The target is a bacterial DUF3791 domain-containing protein.

Target sequence: MKCWSEEQKALTRTIIRNVDIVAFSFSLTGINKGCTLDHLDGRFGYIKLEDALSDCFRVYEYEHDSLQATYETLELLIEDGWKVST

Starting minibinder: QSEREIFRIYFEEYYKKYKGRFEKYGLDDREEIFDLVYDFMLNNGIPVASEENVDLMLRYFLKKASQ

Co-folded model of the target and the binder:
């Protein structure tokens, strides 16, 4: 498992760069804390709506809300192996 | 007190914070912005009687206007 497909990367760019409100507000029961992300190594995280709106690319661990990583750009986030959860 | 009235309270608070930025993009009609944001939130199932949601939605519209 080397990298996500170009289609998955493009979807990730579109959803996060354009702040797709469905992906960021899909927490009708309070389950989601932002746009969820899957990593190539199996980690599960999310990016907050507030951060995406500010072009701040911080990824939190989903279960415990600990900061996992911060990226200067969306491309670096994708290059490190994250994609939006399908 | 209706959800719309609660939304108005939060909208007035946060709109004055962002008013100058909306005007920069040619969005200078407060009531038009109120209706746009309120209707958008309802149409997308976003709770309107939430201070955090109102702030975030105004920021969302500013980002969209800047594109």
């Amino acid at each position: 498992m080397k990298c996500w497909s170009e289609e998955q990367k493009a979807l990730t760019r579109t959803i996060i760069r354009n702040v797709d409100i469905v992906a960021f507000s899909f927490s009708l029961t309070g389950i989601n804390k932002g746009c969820t992300l899957d990593h190539l190594d199996g980690r599960f995280g999310y990016i907050k709506l507030e951060d995406a709106l500010s072009d701040c690319f911080r990824v939190y661990e989903y279960e415990h809300d600990s900061l996992q990583a911060t990226y200067e750009t969306l491309e670096l986030l994708i290059e490190d192996g994250w994609k939006v959860s399908t | 007190q209706s959800e719309r009235e609660i939304f108005r309270i939060y909208f007035e608070e946060y709109y004055k914070k962002y008013k100058g930025r909306f005007e920069k993009y040619g969005l200078d009609d407060r009531e038009e912005i109120f209706d746009l944001v309120y209707d958008f939130m309802l149409n997308n199932g976003i709770p309107v009687a939430s201070e955090e949601n109102v702030d975030l939605m105004l920021r969302y519209f500013l980002k969209k206007a800047s594109q």

None of these binders has been made or tested; all structures and binding outcomes are computed predictions.

The first variant combines F40W, R59Y, K63L and Q67E. In the starting binder, F40 rests on target I21, R59 hydrogen-bonds to target S54 and the E50 backbone, and Q67 grazes target R17 and N18. Binder K63 lies against target V19 and L53 and forms a salt bridge with target D55. When these mutations are applied, contact with the target should weaken greatly. No reliable binding pose emerges, and no single mutation can be blamed.

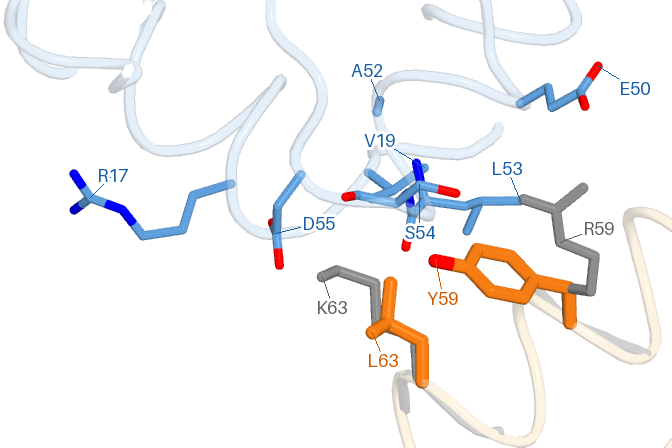
K63L and R59Y overlaid on the earlier pose near target V19, E50, L53 and D55, with old side chains gray, new ones orange and target residues blue. Only one of the repeated predictions is pictured each time, with dashes for its possible hydrogen bonds; some don't hold up in repeat predictions, and the text doesn't count them.

K63S alone shortens the helix 3 lysine that reaches target V19, L53 and D55. This variant is predicted to bind less tightly than the running best. Its placement is uncertain, but serine is probably too small and polar to cover target L53.

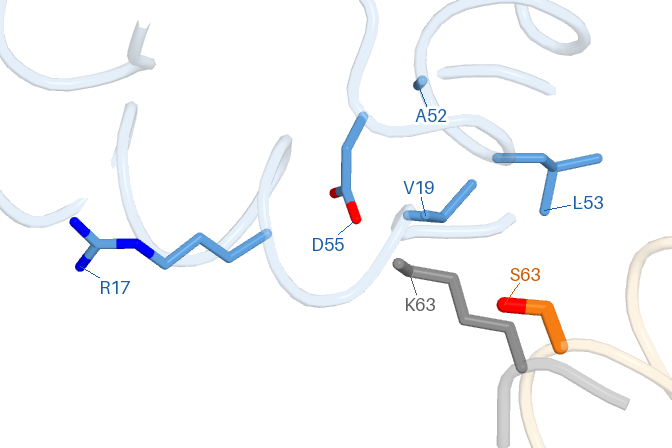
K63S beside target V19, L53 and D55.

F40V, R59A and K64R alter residues that meet target I21, target E50 and S54, and the target N18 backbone, respectively. The variant is expected to leave the binder less able to bind. The complex is poorly defined, so the cause remains open.

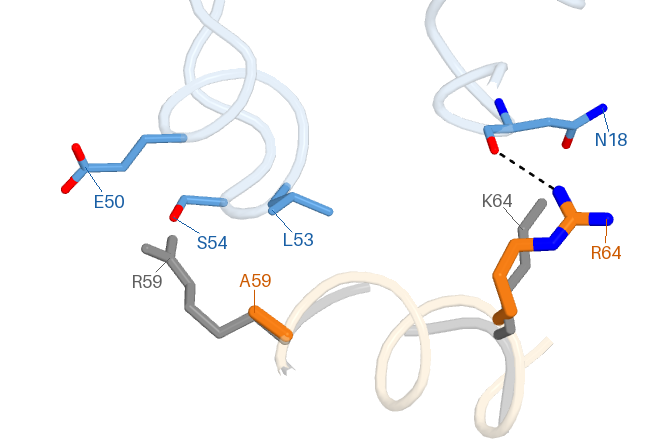
R59A and K64R near target N18, E50 and S54.

I46W enlarges a binder loop residue that sits against target I21. With this mutation, modelled binding holds steady, and the starting design is kept. The tryptophan touches target I21 and F26, but the extra aromatic contact brings no evident gain.

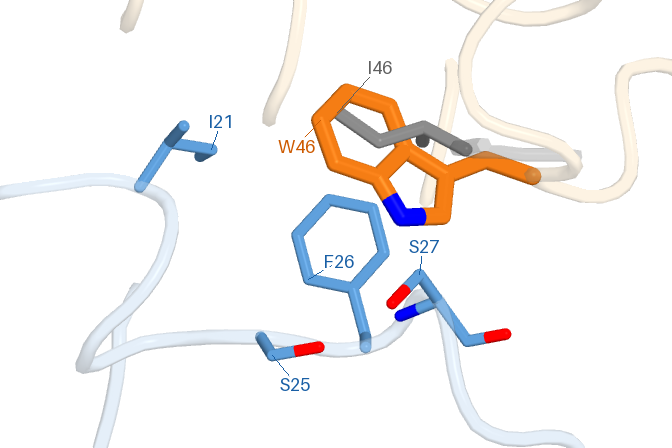
I46W near target I21, S25 and F26.

F40W and R59Y return alongside G45Y and Q67S. Binder F40 covers target I21, R59 engages target E50 and S54, Q67 skims target R17 and N18, and loop residue G45 has no stable partner. When these mutations are applied, contact should weaken sharply. No dependable pose results; the bulky replacements shared with the first variant are plausible but unproven causes.

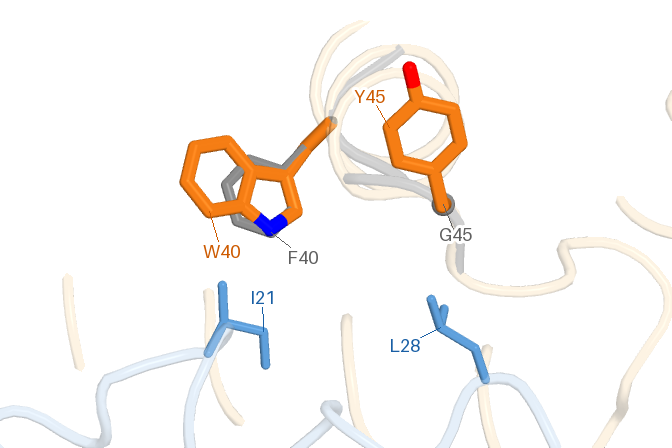
F40W and G45Y overlaid on the earlier pose near target I21 and L28.

N44L, I46W and K63V come next. Binder N44, in helix 2, only brushes target I21, I46 rests on that same residue, and K63 meets target V19, L53 and D55. The variant is predicted to bind more tightly than the running best, and replaces it. L44 now sits against target I21, W46 contacts target S25 and L49 with a hydrogen bond to the serine, and V63 retains target L53. The salt bridge to target D55 disappears, as do the L56 contact with target L49 and the R59 bond to the target E50 backbone. Nonpolar packing and the indole hydrogen bond may outweigh these losses, though the gain belongs to the combination.

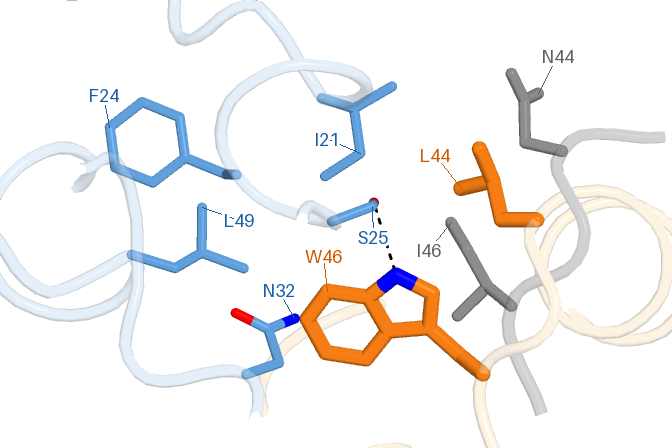
I46W and N44L near target I21, S25 and L49.

K17V changes a helix 1 residue with no lasting target contact. It is expected to leave the binder just as able to bind, and is not kept. Valine likewise stays clear of the target.

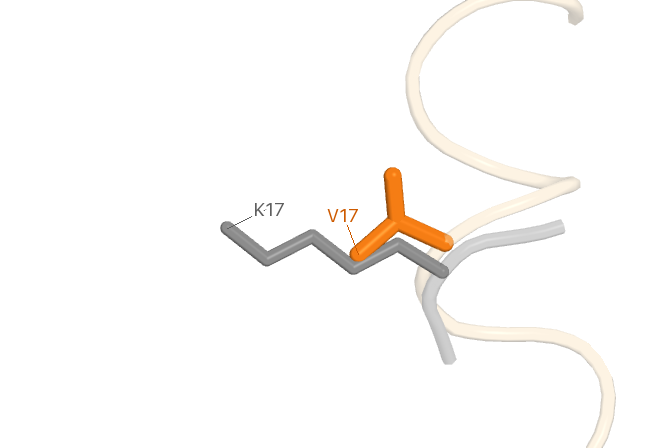
K17V, with no target residue close enough to draw.

L44M, L56I and Y60L replace residues lying against target I21, target E50, and target V19, I21 and L53, respectively. With this set, modelled binding drops steeply. The binder cannot be placed reliably. Losing the broad tyrosine ring from a hydrophobic patch may matter, but that change is not isolated.

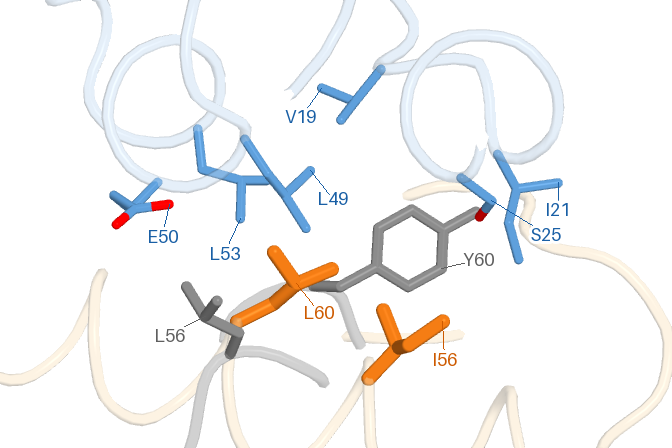
Y60L and L56I near target V19, I21, E50 and L53.

The next variant carries E23K, W46L, R59L and V63K. Binder E23 is outside the interface, W46 engages target S25 and L49, R59 pairs with target E50, and V63 touches target L53. When these mutations are applied, contact should weaken. The binder shifts: L46 meets target L28, L59 only grazes target L53, and Y60 leaves target V19. K63 regains its salt bridge to target D55, which apparently cannot offset the other changes.

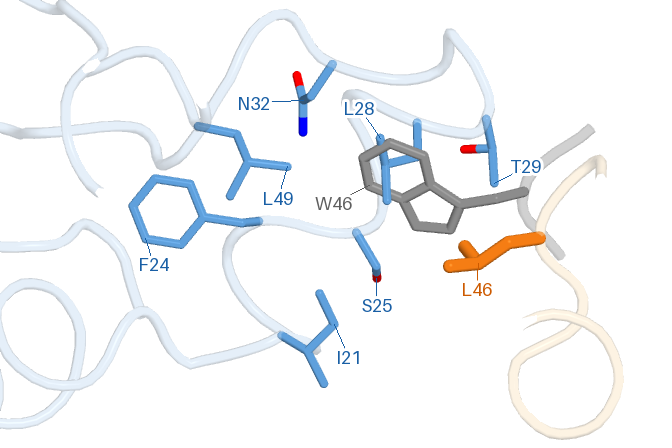
W46L near target S25, L28 and L49.

F40H, L56A and R59N alter the ring on target I21 and the leucine and arginine that meet target E50. The variant is predicted to bind far less tightly than the running best. No clear pose is found; reduced hydrophobic surface may contribute.

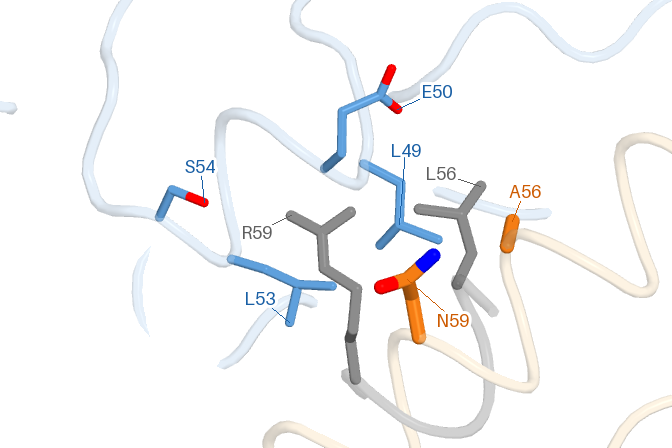
L56A and R59N near target L49, E50 and L53.

L44Y, R59N, Y60F and K64S are tried together. Binder L44 touches target I21, R59 pairs with target E50, Y60 spans target V19, I21 and L53, and K64 hydrogen-bonds to the target N18 backbone. The variant is expected to leave the binder much less able to bind. Its geometry is too uncertain to show why.

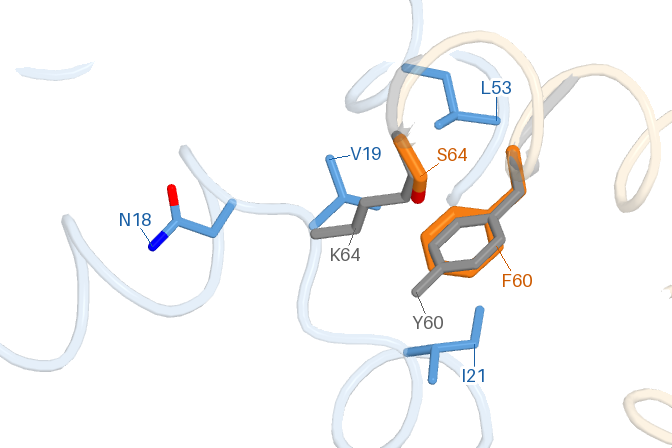
Y60F and K64S overlaid on the earlier pose near target N18, V19, I21 and L53.

I33L changes a helix 2 residue that makes no stable target contact. With this mutation, modelled binding rises, and it is carried forward. Leucine also stays off the target, so contacts do not explain the gain; it may suit the helix better than β-branched isoleucine.

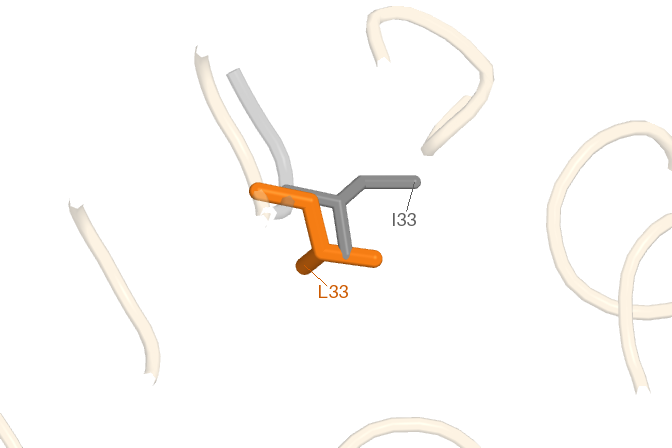
I33L, with no target residue close enough to draw.

F40I, K64D and Q67W replace residues that respectively cover target I21, bond to the target N18 backbone and skim target R17. When they are applied, contact should weaken greatly. The pose is unresolved, but one possible factor is that aspartate, unlike lysine, cannot donate a side-chain hydrogen bond to a backbone carbonyl.

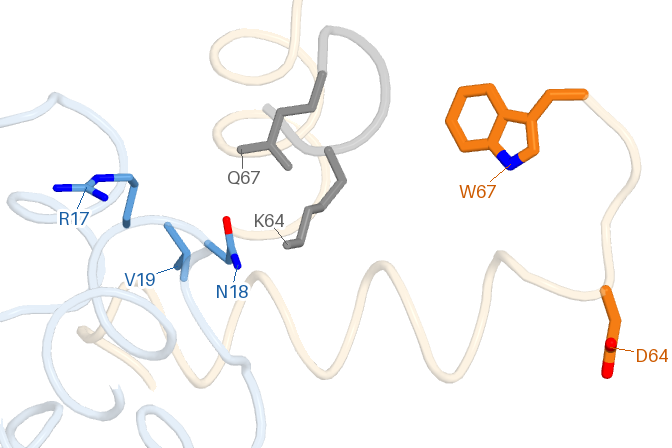
K64D and Q67W overlaid on the earlier pose near target R17, N18 and V19.

D28T and R30K, both outside the interface, accompany W46I and R59M. Binder W46 engages target S25 and L49, while R59 pairs with target E50. The variant is predicted to bind far less tightly than the running best. Binder I46, N53 and M57 now meet target L28, M59 rests on target L53, and Y60 loses target V19. The resemblance to the W46L variant suggests that tryptophan helps position the binder.

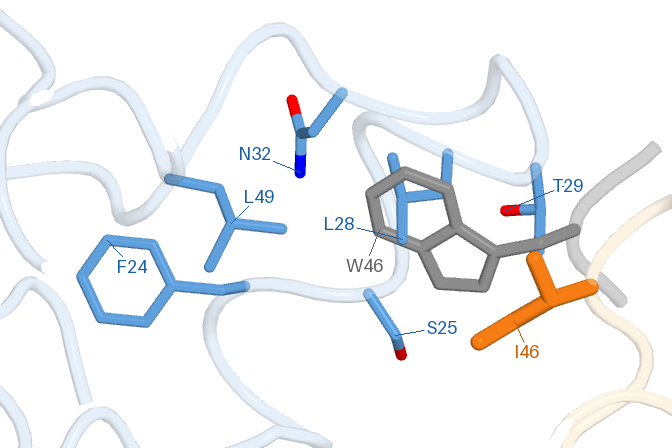
W46I near target S25, L28 and L49.

W46I is next combined with M57I and V63K. Besides the tryptophan on target S25 and L49, these replace a methionine brushing target I21 and L49 and a valine on target L53. The variant is expected to leave the binder less able to bind. The pose moves, bringing binder I46, N53 and I57 onto target L28. Renewed links from K63 to target D55 and from R59 to target S54 seemingly fail to make up for the missing indole.

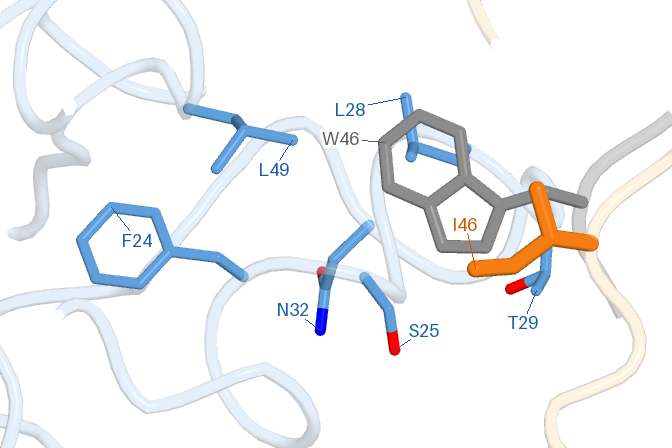
W46I beside target S25, L28, N32 and L49.

K17V returns with F40L and R59M. Binder K17 has no target partner, F40 rests on target I21, and R59 forms a salt bridge with target E50. With this set, modelled binding rises, giving a new running best. V17 and L40 make no lasting contact, M59 grazes target L53, and W46 gains target N32. These contacts hardly explain the gain. K17V was neutral earlier, which points tentatively to the other mutations.

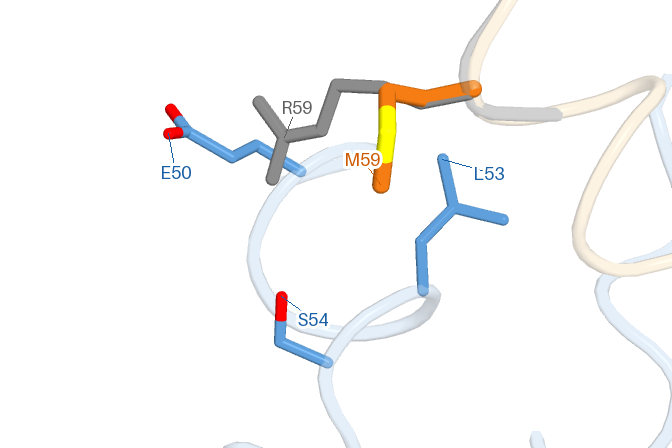
R59M near target E50, L53 and S54.

L44N, L56Y, M57F and Y60M span helices 2 and 3. Binder L44 touches target I21 and S25, L56 meets target L49 and E50, M57 skims target I21 and L49, and Y60 covers target V19, I21 and L53. When these mutations are applied, contact should weaken severely. No trustworthy pose emerges; lost packing at 44 and 60 or crowding by the new rings could be responsible.

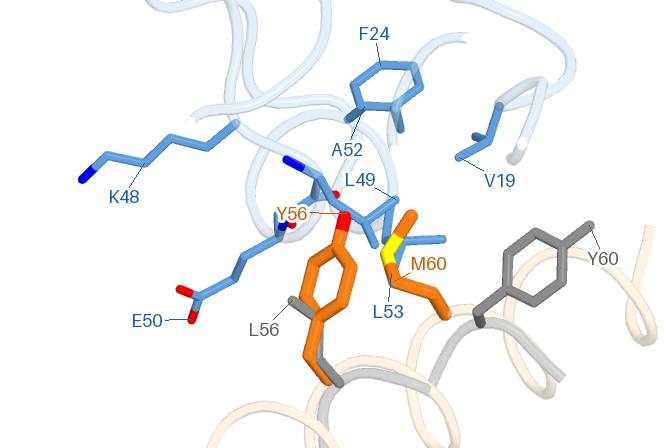
Y60M and L56Y overlaid on the earlier pose near target V19, L49, E50 and L53.

R21E, L27V, D28T and D55R all change binder residues without stable target contacts. The variant is predicted to bind more tightly than the running best, and is adopted. R55, in helix 3, forms a salt bridge with target E50, M59 settles against target E50 and L53, and W46 leaves target N32. Replacing a negative charge with a positive one near the glutamate is a likely benefit, although D55R is not tested alone.

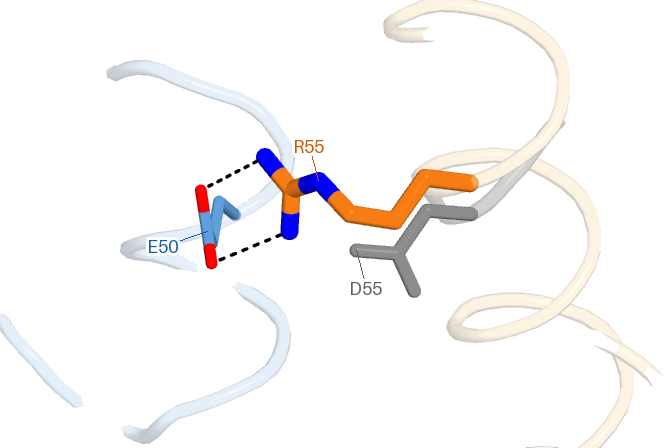
D55R beside target E50.

This last variant is the overall best, with predicted binding far better than that of the starting design. It carries K17V, R21E, L27V, D28T, I33L, F40L, N44L, I46W, D55R, R59M and K63V.

Final sequence: QSEREIFRIYFEEYYKVYKGEFEKYGVTDREELFDLVYDLMLNLGWPVASEENVRLMLMYFLVKASQ

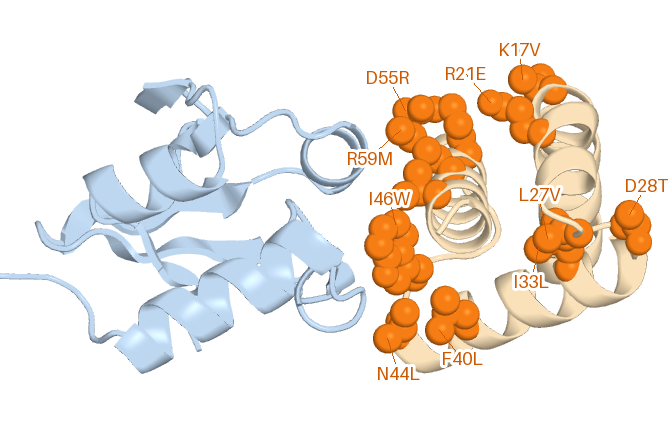
The final complex, with the target pale blue, the binder pale orange and side chains that differ from the start as orange spheres.

The predictions favor a binder that covers the hydrophobic target residues I21, L49 and L53 and adds polar contacts around them. Leucine at binder position 44 fits against target I21, V22 and S25, while tryptophan at 46 offers both a broad surface for target L49 and a hydrogen bond to target S25. In helix 3, the favored side chains are L56 against target E50, M57 on target I21, Y60 across target I21 and L53, and nonpolar M59 and V63 on target L53. Arginine at 55 complements target E50, and lysine at 64 bonds to the target N18 backbone.

The predictions disfavor serine at 63, and variants that exchange W46 for leucine or isoleucine once L44 is present. A salt bridge to target D55 appears dispensable. Every variant that alters binder L56, Y60 or K64 fares worse, so these are best preserved, although that evidence comes only from combined mutations.